# Fitting a nanobody to the helical face of a HEPN domain

The surface covered by this nanobody was a largely hydrophobic patch on a HEPN domain-containing protein, formed mainly by two helical stretches and bordered by arginine and lysine side chains. The target sequence may represent only one domain of that protein. All structures and binding effects described here were computed, and none was measured.

Target sequence: MNHHDEASLRSAISRAYYGVFCISRNKKDFKNYKLKKGENIHRIIINKYKNSHDNNEKIVGKYLDDLRRNRNYSDYDEDKTIDFELAQRVLIKTKKILDNLGIKL

Starting nanobody: QVQLQESGGGLVQAGGSLRLSCAASGGTFSGFPMGWFRQAPGKEREFVAASSWSGGSTYYADSVRGRFTISRDNAKNTVYLEMNSLKPEDTAVYYCAAAIGFAGFLRRPENVAFWGQGTQVTVSS

Computed backbone of the complex, before any changes:
């Protein structure tokens, strides 16, 4: 994969995470939540799902956390490989999140 | 190496029909939303049609709704664009595209993760 293709793929992966995160946040009615000092909205939302009594929501939290960590490494780790296999793994996780939220793709 | 390769383009008279194919190789795209863009000379690449990974949801630009049909055969790793009632303004290079996530991402070219190489469609008066 040449440099131009990697940049497009890196952007697409980041946008995939942001998209499913926003949907997950809105499902918890947090679209207009006012952040307090020291709070991280991504961590708050992921923890709400992970700590839920609903098994589907626990799965959402697990995969959101996985995608968030991968996105952070992808953005800051120059040695991380951005390839088709990573794109497939991200796609599978986004699909799992949406399925467990009851949202048809 | 993953590649998307379009075929089926050509010269056709107004009112005619063409069927474009986009064959994927070097990787399986059955899980990806896929679609079509086009670019006329001197214009920006614009959205034409998109399909969810299953084919269950399809989306069209207003300019082609009712004339174009997107479909896919995941067993053949291929997406199709059936173009009917062609007009001279449909003249463009047509590009296959895949995104990560939602079919809605395919409405904007900056969200595309993988592009095809393009096939020319020319509609004469």
């Amino acid at each position: 994969m040449n440099h131009h293709d990697e940049a497009s793929l890196r952007s697409a992966i980041s946008r995939a995470y942001y998209g499913v995160f926003c949907i997950s946040r809105n499902k918890k009615d947090f679209k207009n939540y006012k952040l307090k000092k020291g709070e991280n909205i991504h961590r708050i939302i992921i923890n709400k799902y992970k700590n839920s009594h609903d098994n589907n929501e626990k799965i959402v939290g697990k995969y959101l956390d996985d995608l968030r960590r991968n996105r952070n490494y992808s953005d800051y780790d120059e040695d991380k490989t951005i390839d088709f296999e990573l794109a497939q793994r991200v796609l599978i996780k986004t699909k799992k999140i949406l399925d467990n939220l009851g949202i048809k793709l | 190496q993953v590649q998307l390769q379009e075929s089926g383009g050509g010269l056709v008279q107004a009112g005619g029909s063409l069927r474009l194919s986009c064959a994927a190789s070097g990787g399986t795209f059955s899980g990806f939303p896929m679609g079509w863009f086009r670019q006329a000379p001197g214009k920006e690449r614009e959205f034409v049609a998109a399909s969810s990974w299953s084919g269950g949801s399809t989306y069209y630009a207003d300019s082609v709704r009712g004339r174009f049909t997107i479909s896919r055969d995941n067993a053949k790793n291929t997406v199709y664009l059936e173009m009917n009632s062609l007009k001279p303004e449909d003249t463009a290079v047509y590009y296959c595209a895949a995104a990560i996530g939602f079919a809605g991402f395919l409405r904007r070219p900056e969200n595309v993760a993988f592009w095809g190489q393009g096939t020319q469609v020319t509609v004469s008066s």

Residues are numbered sequentially along each chain, without an antibody numbering scheme.

In the starting model, the binder's CDR3 loop covered much of the patch. Its I100 lay against target A12, I13, A16, A87, V90 and L91, while F102 reached target I23, L98 and L105. Binder F105 rested on target R15 and A16, N111 hydrogen-bonded to R15, and F114 met L9, F84 and A87.

Target F84 was also contacted by framework residue V2 and by F29 and F32 of CDR1, with F32 extending to A87, Q88 and L91. From CDR2, W53 leaned on target K95. Each step made one edit to the current lead, the best design up to that point, and was judged against it.

## Step 1: F29L

The CDR1 edit F29L gave a poorer predicted binder. F29 had rested against target F84, a pairing of aromatic rings that leucine cannot reproduce. The variant could not be placed reliably on the target, so its contacts were unknown. The starting design remained the current lead.

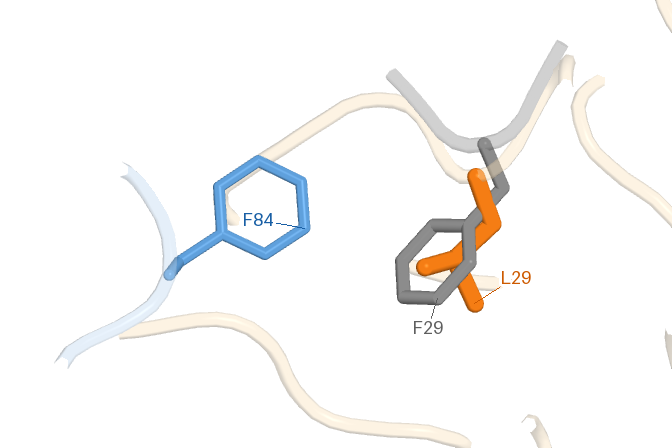
Binder edit F29L is shown beside target F84, with the old side chain in gray, the new one in orange and the target in blue. The close-ups each come from a single predicted structure, whose polar contacts are dashed; some don't hold up in repeat predictions, and the text doesn't count them.

## Step 2: S57G

With S57G in CDR2, predicted affinity was essentially unchanged. The serine had only grazed target L105, and glycine made no consistent contact, suggesting that this side chain contributed little. The edit was not kept.

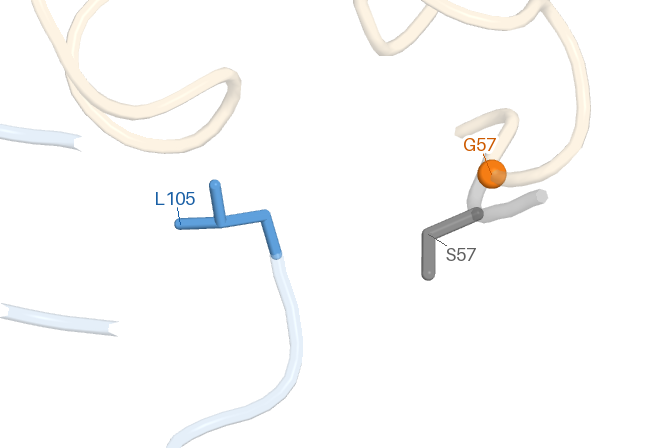
Binder edit S57G is shown with target L105.

## Step 3: S54N

S54N, also in CDR2, was predicted to strengthen binding. Neither serine nor asparagine held a steady contact with the target, so the contacts did not explain the gain. An effect on the loop's own shape was possible. The variant became the current lead.

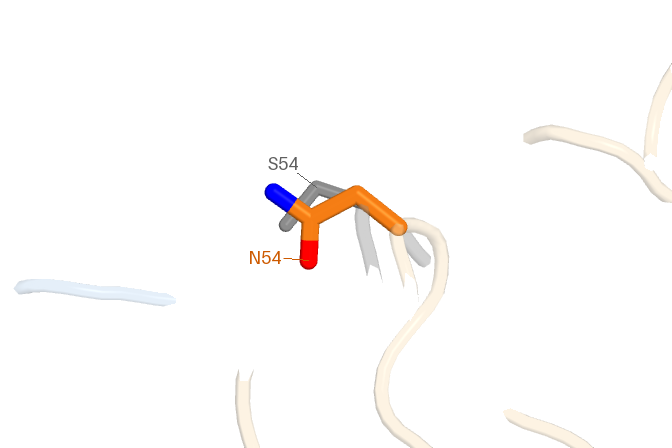
Binder edit S54N is shown, with no target residue near enough to draw.

## Step 4: G27V

G27V in CDR1 was predicted to destabilize the complex severely. The glycine had just brushed target F84, and the valine variant had no trustworthy placement. Glycine needs little room and allows backbone angles that other residues resist, and either property may have mattered here. The edit was discarded.

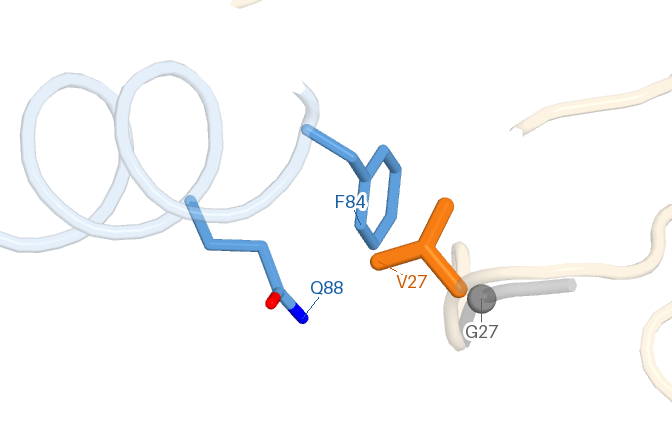
Binder edit G27V, laid onto the earlier design's pose, is shown with target F84 and Q88.

## Step 5: F29L

When F29L was made in the design carrying N54, predicted affinity fell sharply. The ring that had met target F84 was removed, and again the complex could not be modelled with confidence. The CDR2 change had evidently not made that ring dispensable, and F29 stayed.

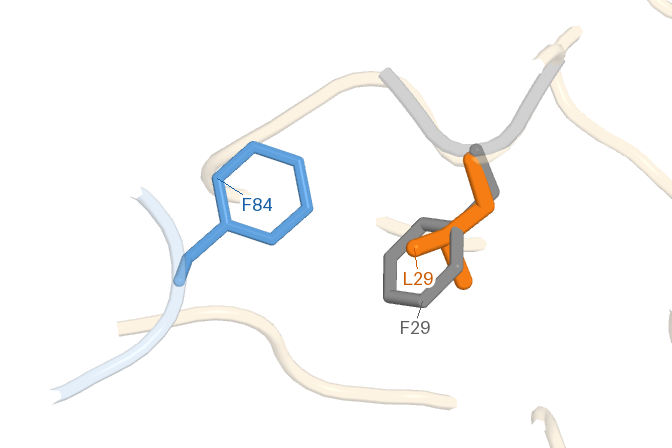
Binder edit F29L is shown next to target F84.

## Step 6: P33V

P33V in CDR1 was expected neither to help nor to hurt. Proline's marginal contact with target L91 disappeared, and other contacts shifted. Binder V2 gained packing and a backbone hydrogen bond with target D5, and binder T28 settled against F84. Meanwhile, binder F32 lost Q88, and I100 lost I13 and V90. These gains and losses may have cancelled, and the current lead was unchanged.

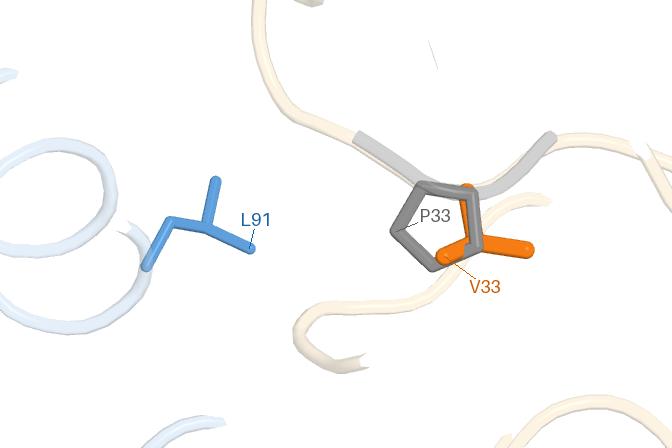
Binder edit P33V is shown with target L91.

## Step 7: G101A

G101A in CDR3 was predicted to stabilize the complex. Glycine had only skimmed target L91 and T94, whereas alanine's methyl group sat against T94. Binder F102 also gained contacts with target G19 and V20, and F105 regained its contact with R15. The methyl probably filled a small gap, and it may also have steadied the loop by restricting its backbone. A101 joined N54 in the current lead.

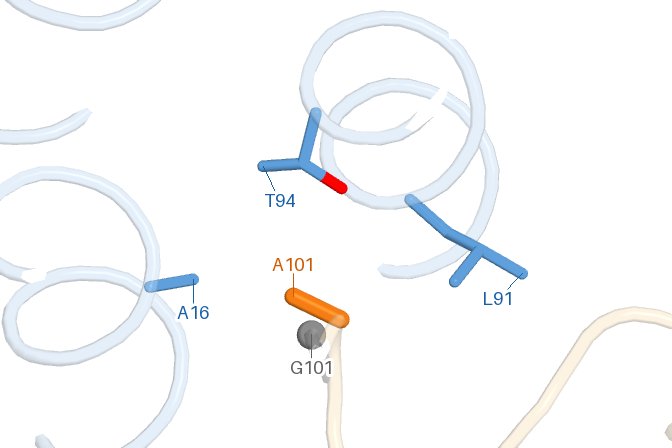
Binder edit G101A is shown among target A16, L91 and T94.

## Step 8: F29L

In the design carrying N54 and A101, F29L was predicted to weaken binding. This time the leucine could be placed, and it lay against target F84 as phenylalanine had. Keeping a hydrophobic contact was therefore not enough, which suggested that the ring's size or flat shape mattered. F29 was retained.

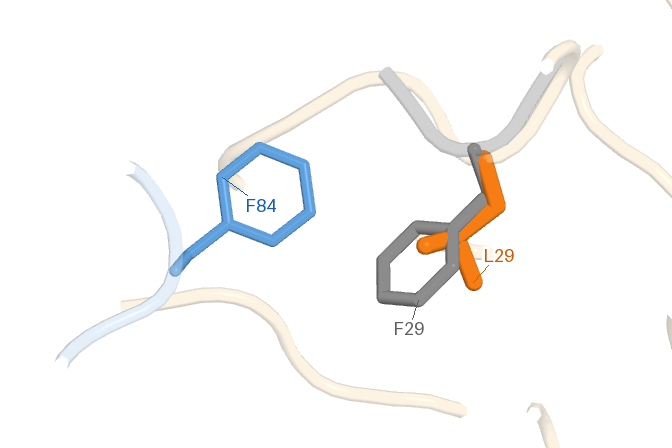
Binder edit F29L is shown alongside target F84.

## Step 9: G31H

The CDR1 edit G31H was expected to hurt binding. In the current lead, the glycine backbone hydrogen-bonded to target K95. Histidine also bonded to K95 and added packing against L91, but neighboring binder F32 lost its contact with target A87. The new ring may have gained its contacts by disturbing a more useful neighbor. The edit was dropped.

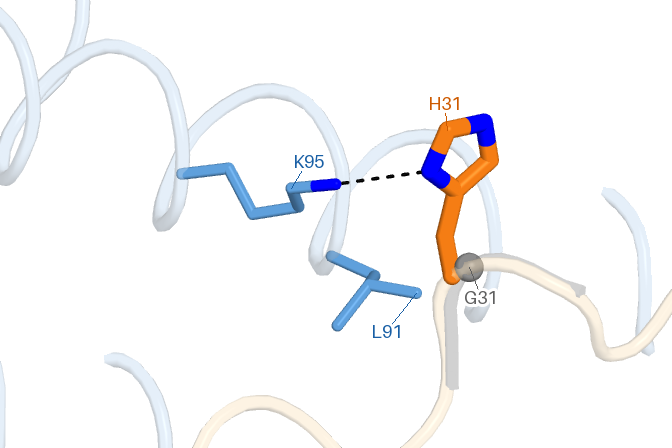
Binder edit G31H is shown with target L91 and K95.

## Step 10: A113L

A113L in CDR3 produced a much poorer predicted binder. Alanine had lightly touched target D5, S8, L9 and A12, and no dependable binding arrangement emerged with leucine. Those light contacts may have marked a tight space with room for little more than a methyl group. A113 stayed.

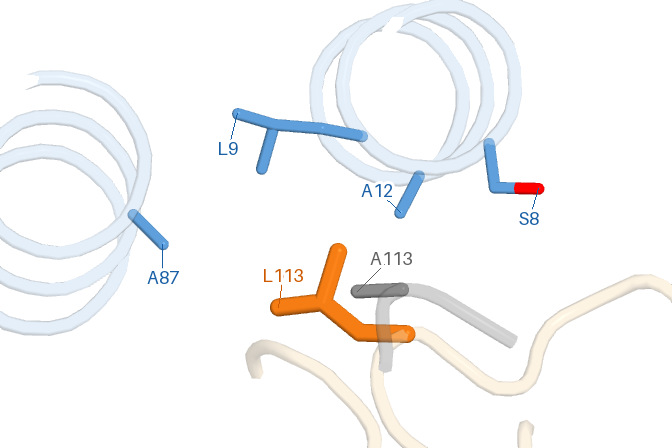
Binder edit A113L is shown with target S8, L9, A12 and A87.

## Step 11: G27L

Predicted affinity fell steeply with G27L in CDR1. As with valine, replacing the glycine at the edge of target F84 left the binder's position uncertain. Leucine branches farther from the backbone than valine, so the shared result pointed to a need for glycine's small size or flexibility. The edit was rejected.

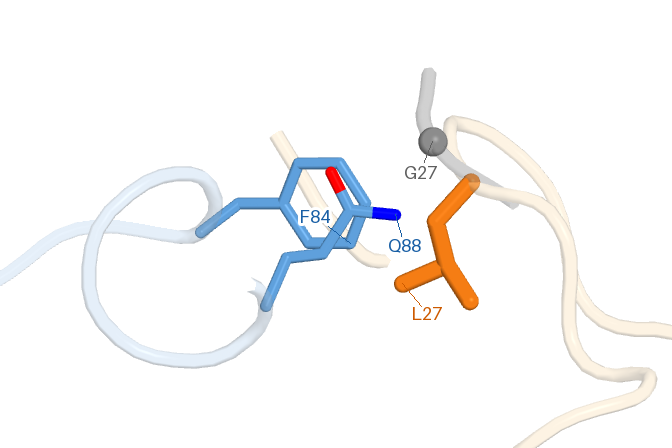
Binder edit G27L is shown near target F84 and Q88.

## Step 12: A103V

With A103V in CDR3, predicted affinity rose. Neither residue made a persistent target contact, but adjacent binder F102 gained one with target T94. Valine's branched side chain may have favored a loop shape that seated the ring better. The current lead now carried N54, A101 and V103.

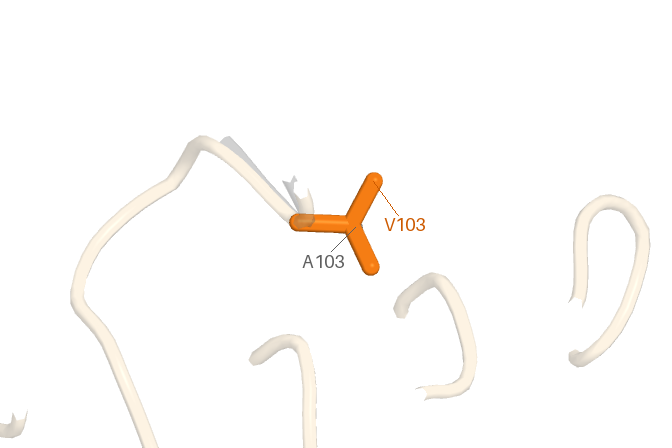
Binder edit A103V is shown, with no target residue within drawing range.

## Step 13: W53F

W53F in CDR2 left predicted binding about the same. Tryptophan by now only brushed target K95 and L105, and phenylalanine did likewise. The backbone hydrogen bond from binder G31 to target K95, absent in the current lead, reappeared without a net benefit. Either ring seemed acceptable at this edge, and W53 was kept.

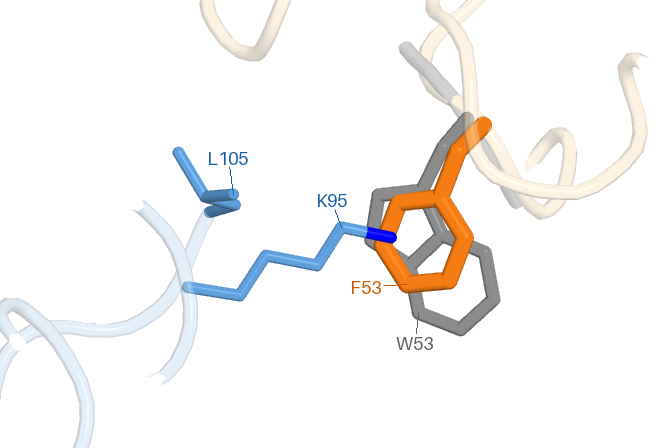
Binder edit W53F is shown with target K95 and L105.

## Step 14: V112I

V112I in CDR3 was predicted to destabilize the complex. Valine had grazed target S8, and isoleucine grazed both S8 and A12. Binder G31 gained its backbone bond to target K95, I100 met V90, and E110 met R15, but F102 lost T94.

That lost contact was the one that had arrived with V103, so the extra bulk may have unsettled the same part of the loop. The edit was not carried forward.

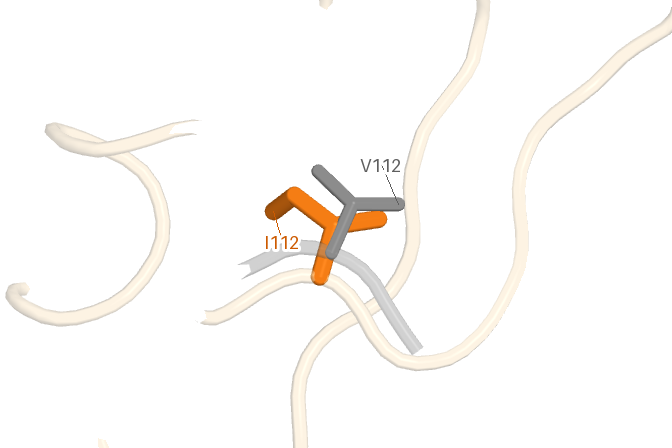
Binder edit V112I is shown, with no target residue close enough to include.

## Step 15: N111I

N111I in CDR3 was predicted to weaken binding greatly. Asparagine had both lain against target R15 and hydrogen-bonded to it. Isoleucine kept the packing, but its hydrocarbon side chain could not form the bond.

Binder I100 also lost target A16 and L91, and A101 lost T94. Gains from binder G31 and W53 to target K95, and from I100 to V90, did not compensate. The bond to R15 may therefore have helped hold CDR3 in position, and N111 was retained.

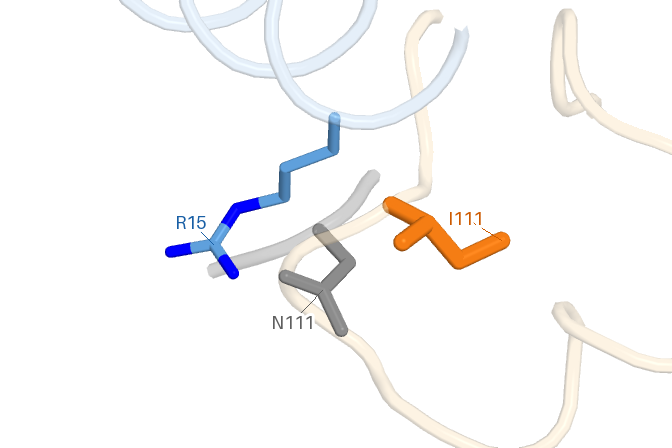
Binder edit N111I is shown beside target R15.

## Step 16: P109E

The CDR3 edit P109E gave a poorer predicted binder. Neither residue contacted the target consistently, so the interface offered no direct explanation. Proline restricts the backbone, and a flexible, charged glutamate may have loosened the loop. P109 stayed.

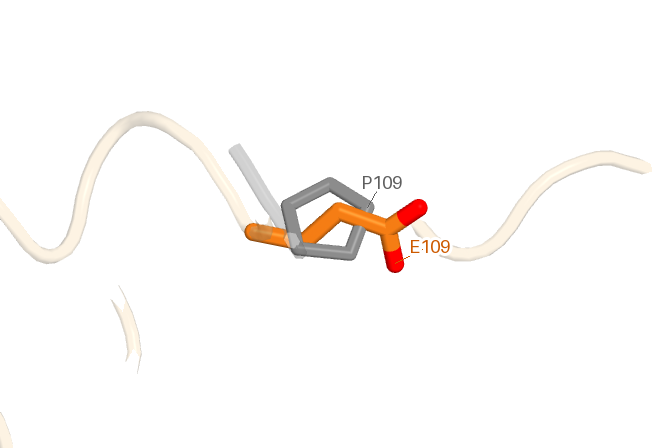
Binder edit P109E is shown, with no target residue near enough to appear.

## Step 17: F114L

F114L, at the end of CDR3, was expected to hurt binding badly. Phenylalanine had spanned target L9, F84 and A87, joining both helical stretches. Leucine lost all of these and lay against D5 instead, an acidic partner poorly suited to a hydrocarbon side chain. The broad ring appeared necessary to bridge the site, and it was kept.

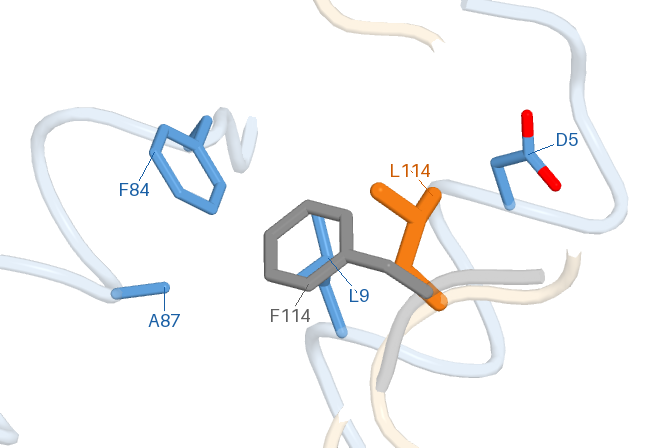
Binder edit F114L is shown with target D5, L9, F84 and A87.

## Step 18: T28Y

With T28Y in CDR1, predicted affinity fell a long way. Threonine had made only glancing contact with target F84 and Q88, and the tyrosine variant could not be positioned with confidence. Crowding by the large ring was a plausible but unconfirmed cause. The edit was set aside.

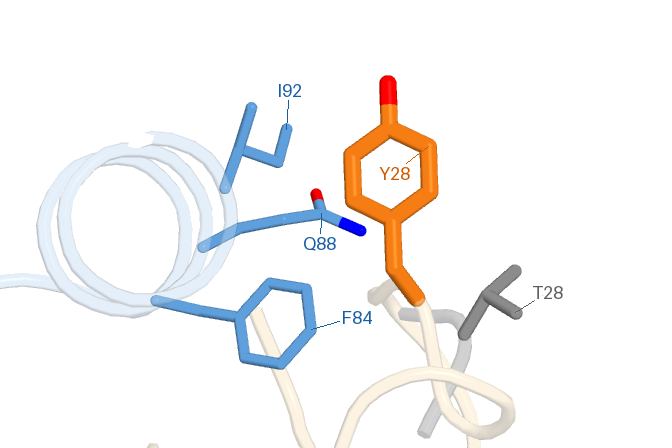
Binder edit T28Y, laid onto the earlier design's pose, is shown with target F84, Q88 and I92.

## The final design

The best design overall was the one from step 12, carrying S54N, G101A and A103V. It was a far better predicted binder than the starting nanobody, although its interface was modelled with only moderate confidence.

Final nanobody: QVQLQESGGGLVQAGGSLRLSCAASGGTFSGFPMGWFRQAPGKEREFVAASSWNGGSTYYADSVRGRFTISRDNAKNTVYLEMNSLKPEDTAVYYCAAAIAFVGFLRRPENVAFWGQGTQVTVSS

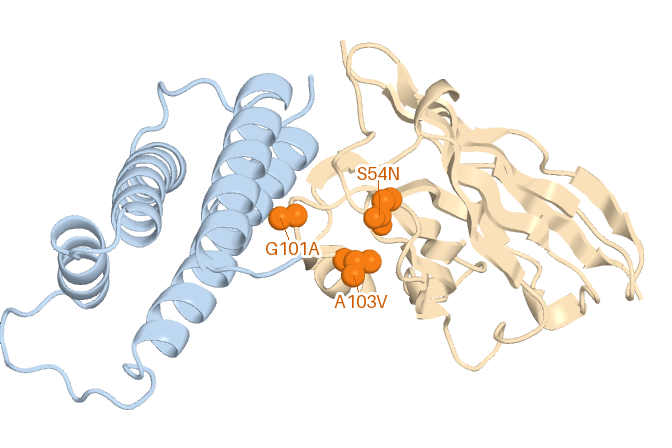
The whole final complex is shown with the target in pale blue, the binder in pale orange and the side chains that differ from the start as orange spheres.

## What the predictions favored on this target

The predictions favored a hydrophobic CDR3 laid across both helical stretches. Binder I100 covered target A12, I13, A16, A87 and L91, F102 covered G19, V20, I23, T94, L98 and L105, and F105 lay on R15 and A16. These residues were never edited, so their importance was inferred from contacts alone, as was that of binder V2 and F32 beside target F84.

The edits themselves supported phenylalanine at binder positions 29 and 114 around target F84, a hydrogen-bonding asparagine at 111 for target R15, and a small alanine at 101 against target T94. Away from direct contact, the predictions preferred binder N54, V103 and P109, possibly for their effects on loop shape. The edits at binder positions 33, 53 and 57 made little difference.

The changes to avoid were replacing F29 or F114 with leucine, removing the polar group at 111, and adding bulk at binder G27, T28, G31, V112 or A113. A light contact seldom meant room to grow, and the only enlargement at such a site that improved predicted binding was a single methyl group.